A binder for this site on the DUF4864 domain-containing protein from Roseobacteraceae has to cover a patch of aliphatic and aromatic side chains while accommodating the glutamines, histidine and charged residues around it. The starting design, a 66-residue minibinder, met this surface with its first and third helices. All structures and binding effects described here were predicted by computation, and none was measured in a laboratory.

Target sequence: MFKALITATVLGLAPLTALGNEMTDVISDQLQAFQRRDVGAAWEYASPMIQGQFVDPRSFAHIVEQGYGPIWNNATVRFGMNMVQDGRVIQTVIVTDQTGQTQGYEYDMIETDAGWKVNGVRPIDVADVAV

Starting binder: NDAAEEVIRIFEGMLDRAGLDPEDAARFRSEFRRRLATRKGKSDFYNLLFEMMREMYDAKQRRARR

In silico complex, binder last:
């Protein structure tokens, strides 16, 4: 049992435990890519709609840096409630940046054949996420 | 100012790549400039780009359903 579980963990146990984890893992992984300044990795999590609007990953990353500073300089993330509406998932988050300042966001998430992708991010008041 | 000029250049590139009918493209250009004039601060200018991108995509999807 434990040997098979260890193997299943290596072979994709995350899908077997996916109570929304796969989607929030995408958000966390993209945020970690921004921490590393790995714009190519961060770009891979952007949806086809977003990728179609930018000529390359650097153009995408530039807009994130200029318009979404707390994401660009993120330190930690906390996940709030999510809502499924018309085949889309809106995931609320609180991002804490490297200075300790917080910013709330709505992540518009879409599931594709290549997995979950970030299809939009909208700033919201932290009070609307944290109760 | 430099941030607004950059955002305008980026928006025009997005508009050119969007493949919209000329009437829709003119409408989005007018709407973008109107909204940009009321925005304050660099991050707010860049946030507008993603708002416009979503609206242009949605408009294209509605037309494609016909």
């Amino acid at each position: 049992m434990f040997k098979a579980l260890i193997t299943a963990t290596v072979l994709g146990l995350a899908p077997l435990t996916a109570l929304g984890n796969e989607m929030t893992d995408v958000i966390s992984d993209q945020l970690q890519a921004f921490q590393r300044r790995d714009v190519g990795a961060a770009w891979e999590y952007a949806s086809p709609m977003i990728q179609g609007q930018f000529v390359d990953p650097r153009s995408f990353a530039h807009i994130v840096e200029q318009g979404y500073g707390p994401i660009w300089n993120n330190a930690t993330v906390r996940f709030g409630m999510n809502m499924v509406q018309d085949g889309r998932v809106i995931q609320t988050v609180i991002v804490t940046d490297q200075t300790g300042q917080t910013q709330g966001y709505e992540y518009d998430m879409i599931e594709t054949d290549a997995g979950w992708k970030v299809n939009g991010v909208r700033p919201i008041d932290v009070a609307d996420v944290a109760v | 100012n430099d941030a607004a000029e950059e955002v305008i250049r980026i928006f025009e590139g997005m508009l050119d790549r969007a493949g919209l009918d000329p009437e829709d493209a003119a409408r989005f250009r007018s709407e973008f400039r109107r909204r940009l004039a009321t925005r304050k601060g660099k991050s707010d200018f860049y946030n507008l780009l993603f708002e416009m991108m979503r609206e242009m995509y949605d408009a294209k999807q509605r037309r494609a359903r016909r």

## Y to S at position 46

Mutating Y to S at position 46, in the binder's third helix, made predicted binding far weaker than that of the starting design. The tyrosine had rested against target I63, Q66 and G67, which serine only grazed. Binder M14 also lost its contact with target F54, and binder K42 its hydrogen bond to target Q66. Serine was probably too small to cover this surface, and Y46 was retained.

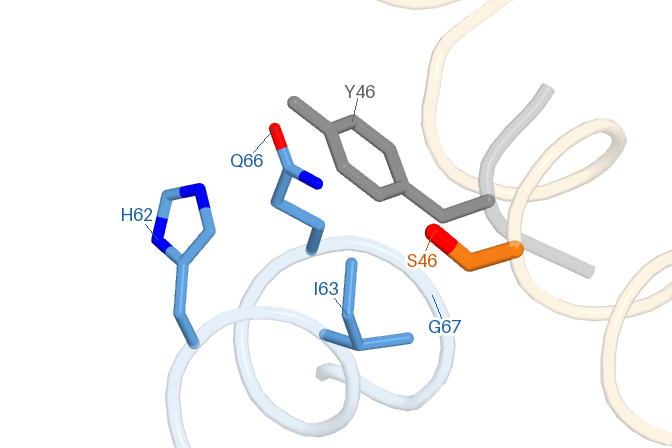
Y to S at position 46, with the old side chain in gray, the new one in orange, and target H62, I63, Q66 and G67 in blue. Throughout, dashed lines are the polar contacts of just the one model drawn; only those that persist from model to model count as bonds in the text.

## F to W at position 50

The variant with F to W at position 50, also in helix 3, underperformed the starting design in silico. Phenylalanine sat among target I50, F54, I63 and Y68, the hydrophobic center of the site. Tryptophan kept those neighbors and reached target F60, but binder N47 lost its hydrogen bond to the backbone of target G67. The larger ring may have shifted the helix enough to cost more than it gained. The mutation was dropped.

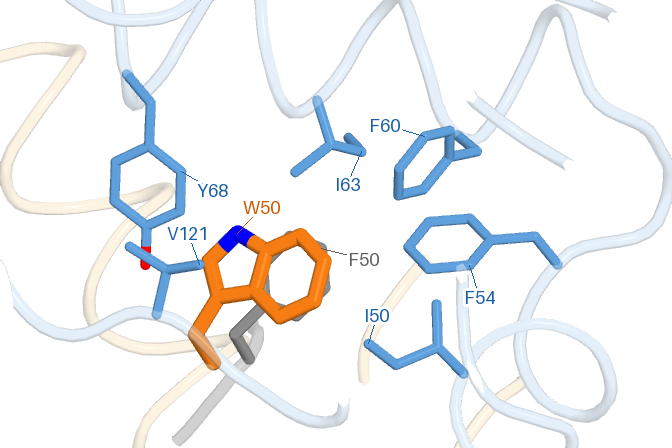
F to W at position 50, with target I50, F54, F60, I63 and Y68.

## Positions 18 and 43

Predicted affinity rose when A to N at position 18 was combined with S to A at position 43. In helix 1, A18 had made no lasting contact with the target, whereas the longer, polar asparagine formed a hydrogen bond to target Q53. In helix 3, alanine lay against target G67 as serine had. Alanine favors helices and suits a close approach to glycine, so either mutation could have helped, and neither was tested alone. This variant became the current lead.

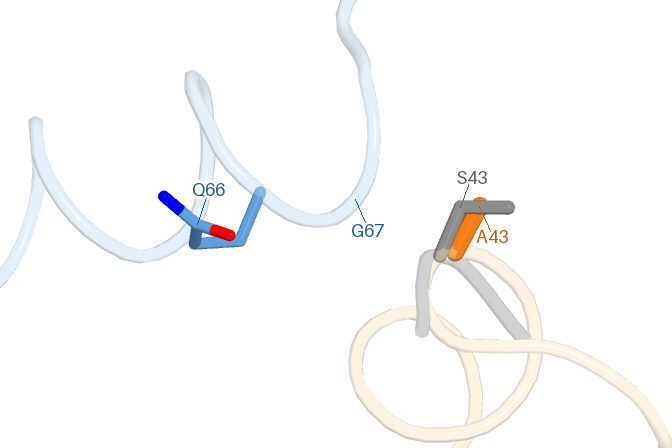
S to A at position 43, with target Q66 and G67.

## Y to H at position 57

Changing Y to H at position 57 left predicted binding about level with the current lead. Both rings leaned on target M49 from the far end of helix 3, which suggests that a smaller, more polar ring was sufficient for this contact. The current lead kept Y57.

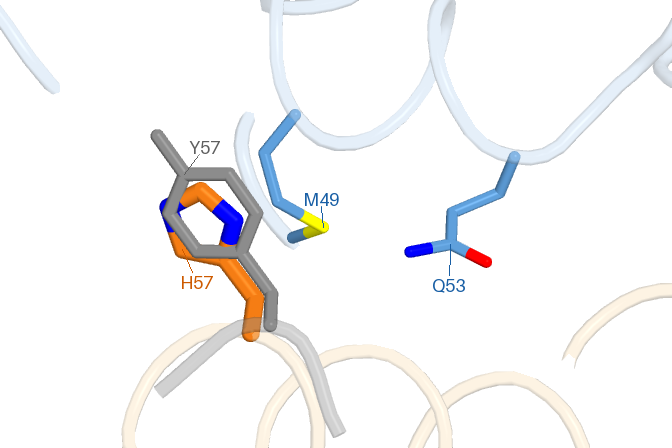
Y to H at position 57, with target M49 and Q53.

## I to P at position 10

With I to P at position 10, the design was a far poorer predicted binder. Isoleucine had only brushed target I63, and proline made no stable contact. Further away, binder E6 lost its hydrogen bond and packing with target H62, and binder M53 came off target I50. Proline lacks the backbone NH that a helix uses for hydrogen bonding, so distortion of helix 1 is a likelier cause than loss of the light contact itself. I10 stayed.

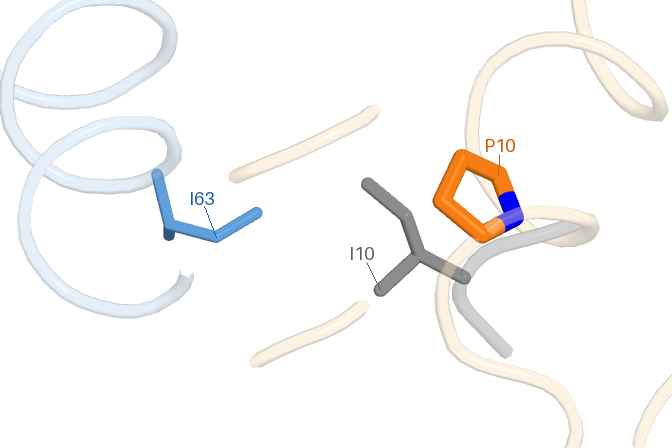
I to P at position 10, with target I63.

## M to I at position 56

Predicted affinity was essentially unchanged by M to I at position 56. Neither side chain engaged the target consistently from this part of helix 3. Binder M14 lost its contact with target F54 at no evident cost, and the mutation was not carried forward.

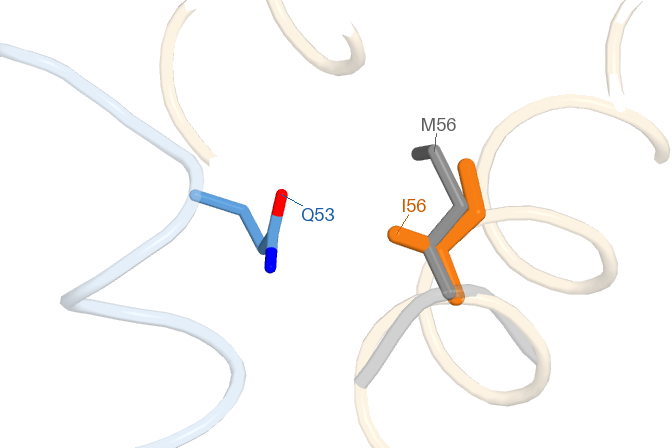
M to I at position 56, with target Q53.

## Y to M at position 46

Predicted affinity fell sharply with Y to M at position 46. Methionine touched target I63, Q66 and G67, just as tyrosine had. Elsewhere, binder E6 stopped packing against target H62, while binder R54 gained packing with target D108 and binder D58 a salt bridge to target R88. These contacts do not readily explain so large a fall. Together with the serine variant, it suggests that this surface needed the broad, rigid ring of Y46, which was kept.

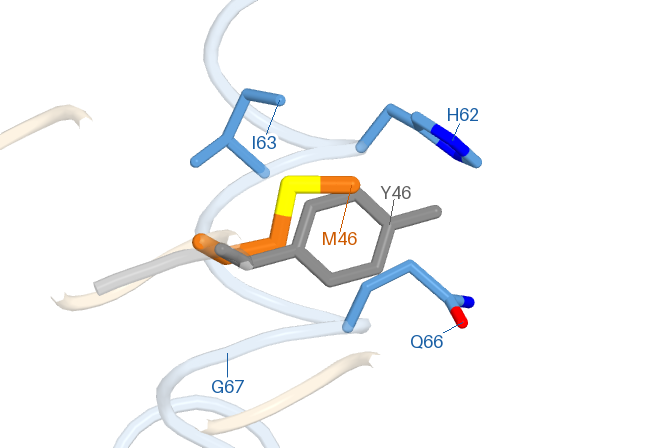
Y to M at position 46, with target H62, I63, Q66 and G67.

## F to M at position 50

The variant carrying F to M at position 50 outperformed the current lead in silico and replaced it. Methionine remained against target F54, I63 and Y68, although both it and binder M53 lost contact with target I50. Given the tryptophan result, fit appears to have mattered more than reach: a flexible hydrophobic chain may have settled among these residues more easily than a rigid ring.

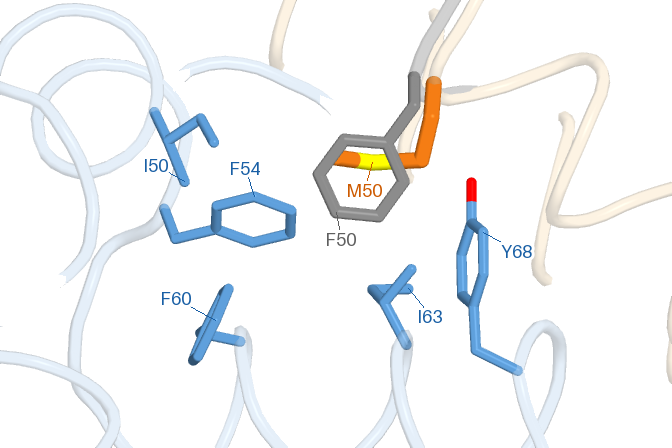
F to M at position 50, with target I50, F54, F60, I63 and Y68.

## M to A at position 53

Predicted binding was stronger after M to A at position 53, in helix 3. Methionine had contacted target M49 and Q53. Alanine touched only Q53, and binder R17 now packed against that same glutamine. Removing bulk may have let the neighboring side chains sit more comfortably. This variant became the current lead, adding A53 to N18, A43 and M50.

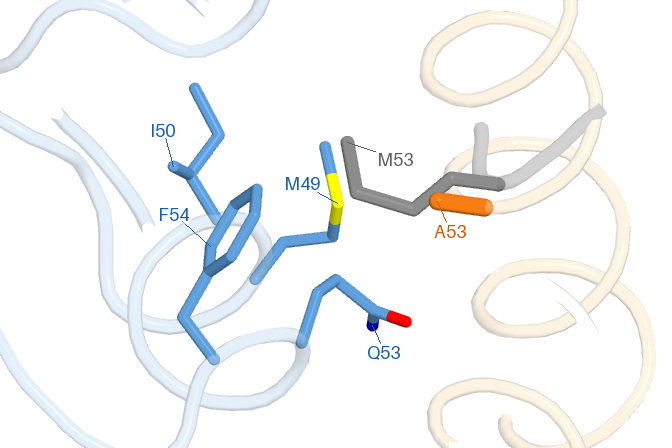
M to A at position 53, with target M49, I50, Q53 and F54.

## R to Q at position 54

Mutating R to Q at position 54 made no appreciable difference in silico. From helix 3, arginine formed a salt bridge with target D108 but also lay near the positive charge of target R88. Neutral glutamine gave up both interactions and preserved the contact with target M49. The lost attraction and relieved repulsion may have roughly cancelled. R54 remained.

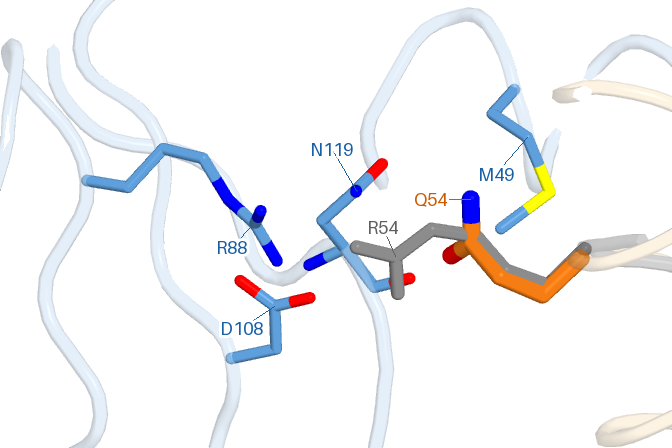
R to Q at position 54, with target M49, R88, D108 and N119.

## D to E at position 58

The variant with D to E at position 58 was expected to bind about as well as the current lead. The mutation lengthened a helix 3 side chain without altering its charge, and neither residue held a persistent contact with the target. It was not adopted.

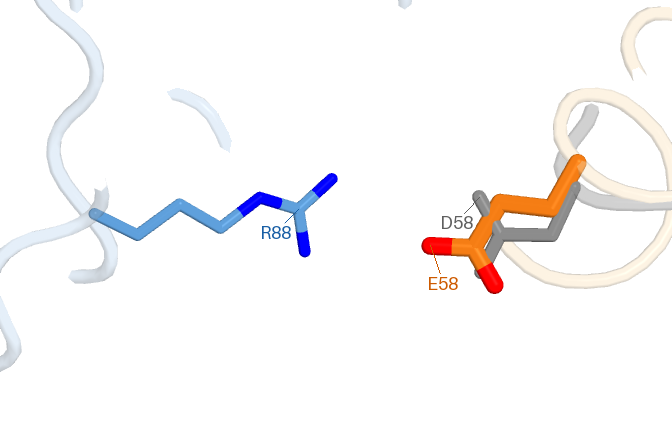
D to E at position 58, with target R88.

## Positions 42 and 54

Combining K to L at position 42 with R to L at position 54 gave a poorer predicted binder. K42, early in helix 3, had hydrogen-bonded to and packed against target Q66, which leucine scarcely reached. L54 still touched target M49 but had neither the salt bridge to target D108 nor the repulsion from target R88. Placing hydrophobic side chains beside polar groups may have been costly, though the effect cannot be assigned to either mutation. Both were discarded.

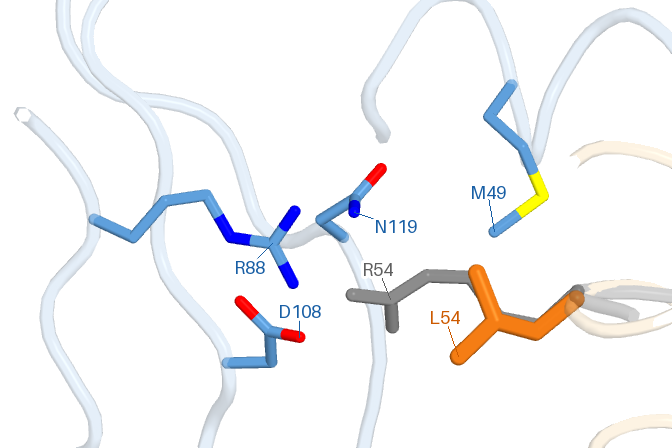
R to L at position 54, with target M49, R88, D108 and N119.

## Y to H at position 57, alongside M50 and A53

In a lead that now carried M50 and A53, Y to H at position 57 again left predicted affinity about the same. Histidine maintained the contact with target M49. This time binder A43 came away from target G67, and binder N47 lost its hydrogen bond to that glycine's backbone and its contact with target Y68. The contacts do not explain why these losses brought no clear penalty. Y57 was retained.

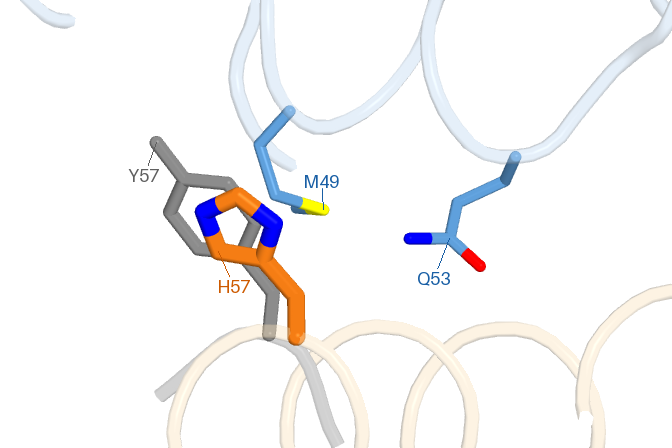
Y to H at position 57, with target M49 and Q53.

## E to S at position 6

Predicted binding held steady with E to S at position 6, in helix 1. Glutamate had lain against target H62 and hydrogen-bonded to it, and the shorter serine did neither. Meanwhile, binder R17 left target Q53 and formed hydrogen bonds to the backbone of target G52 and F54. Either the histidine contact contributed little or the rearrangement made up for it. The current lead kept E6.

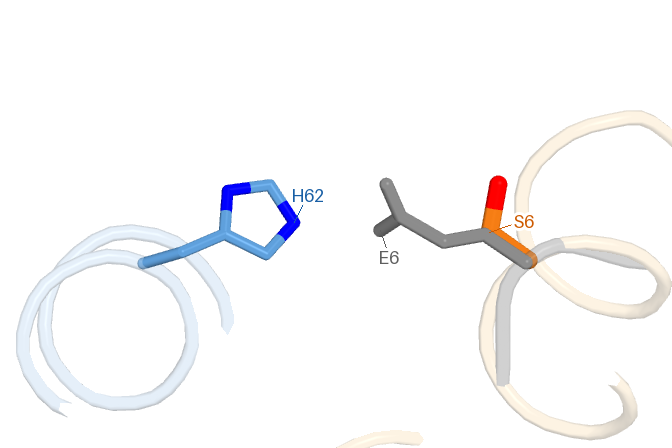
E to S at position 6, with target H62.

## Positions 42 and 43

A variant pairing K to T at position 42 with A to T at position 43 performed on a par with the current lead in silico. T42 lost the hydrogen bond to target Q66 and only skimmed that residue, while T43 stayed against target G67. The lysine's hydrogen bond thus seemed dispensable here, so its loss alone may not explain the double leucine result. Neither threonine was carried forward.

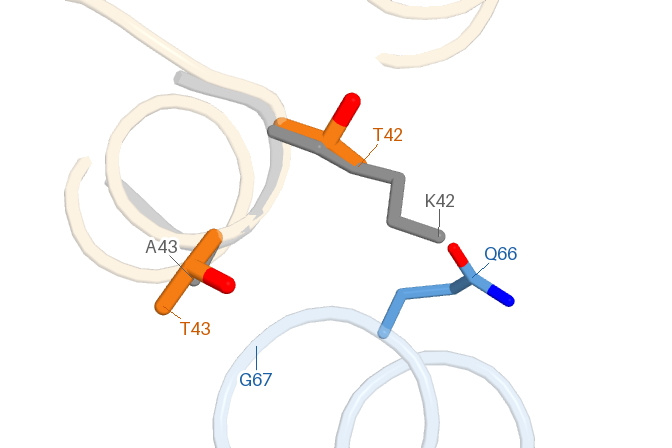
K to T at position 42 and A to T at position 43, with target Q66 and G67.

## Positions 47 and 54

Together, N to R at position 47 and R to P at position 54 produced little change in predicted affinity. R47 preserved the asparagine's hydrogen bond to the backbone of target G67 and its contacts with target Y68 and P123, and added packing against G67. P54 kept the contact with target M49 but none of the charge interactions. Binder M50 reached target I50, while binder M14 lost contact with target F54, and binder Y46 with target G67. Proline usually strains a helix, so a gain may have offset a loss, but the pair could not show this. The current lead stood.

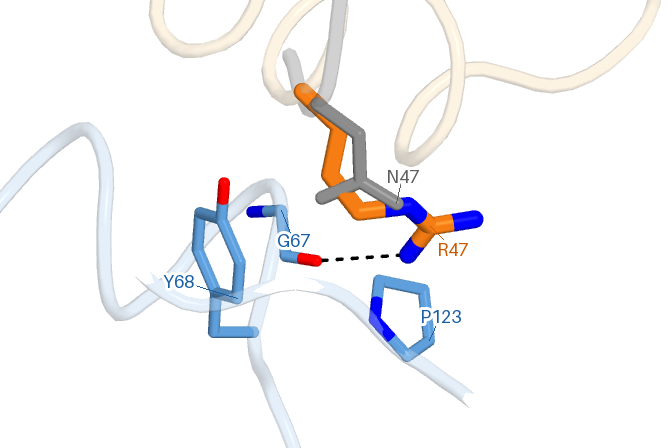
N to R at position 47, with target G67, Y68 and P123.

## The final design

The best design was the lead established by M to A at position 53, which also carried A to N at position 18, S to A at position 43 and F to M at position 50. It was expected to be a far stronger binder than the starting design, and its interface was predicted with confidence.

Final binder: NDAAEEVIRIFEGMLDRNGLDPEDAARFRSEFRRRLATRKGKADFYNLLMEMAREMYDAKQRRARR

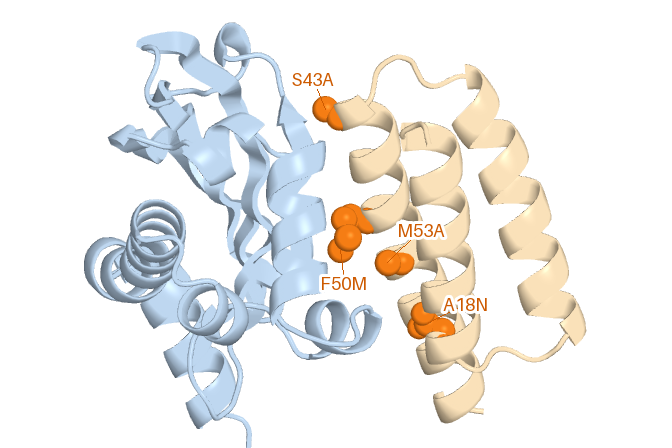
The whole final complex, with the target in pale blue, the binder in pale orange and the side chains that differ from the start as orange spheres.

## What this target wants

The predictions favored an interface built around binder positions 46 and 50 in helix 3. Position 46 needed tyrosine over target I63, Q66 and G67, where serine and methionine were both far poorer. Position 50 did best with flexible methionine against target F54, I63 and Y68, and nearby position 53 did better with small alanine than with methionine. Asparagine at 18, hydrogen-bonded to target Q53, and alanine at 43, against target G67, were favored as a pair.

The surrounding binder positions were more forgiving, and the single mutations at 6, 54, 56, 57 and 58 hardly moved predicted binding. The predictions argued against removing the ring at 46, enlarging 50 to tryptophan, putting proline into helix 1 at 10, and replacing both charged residues at 42 and 54 with leucine.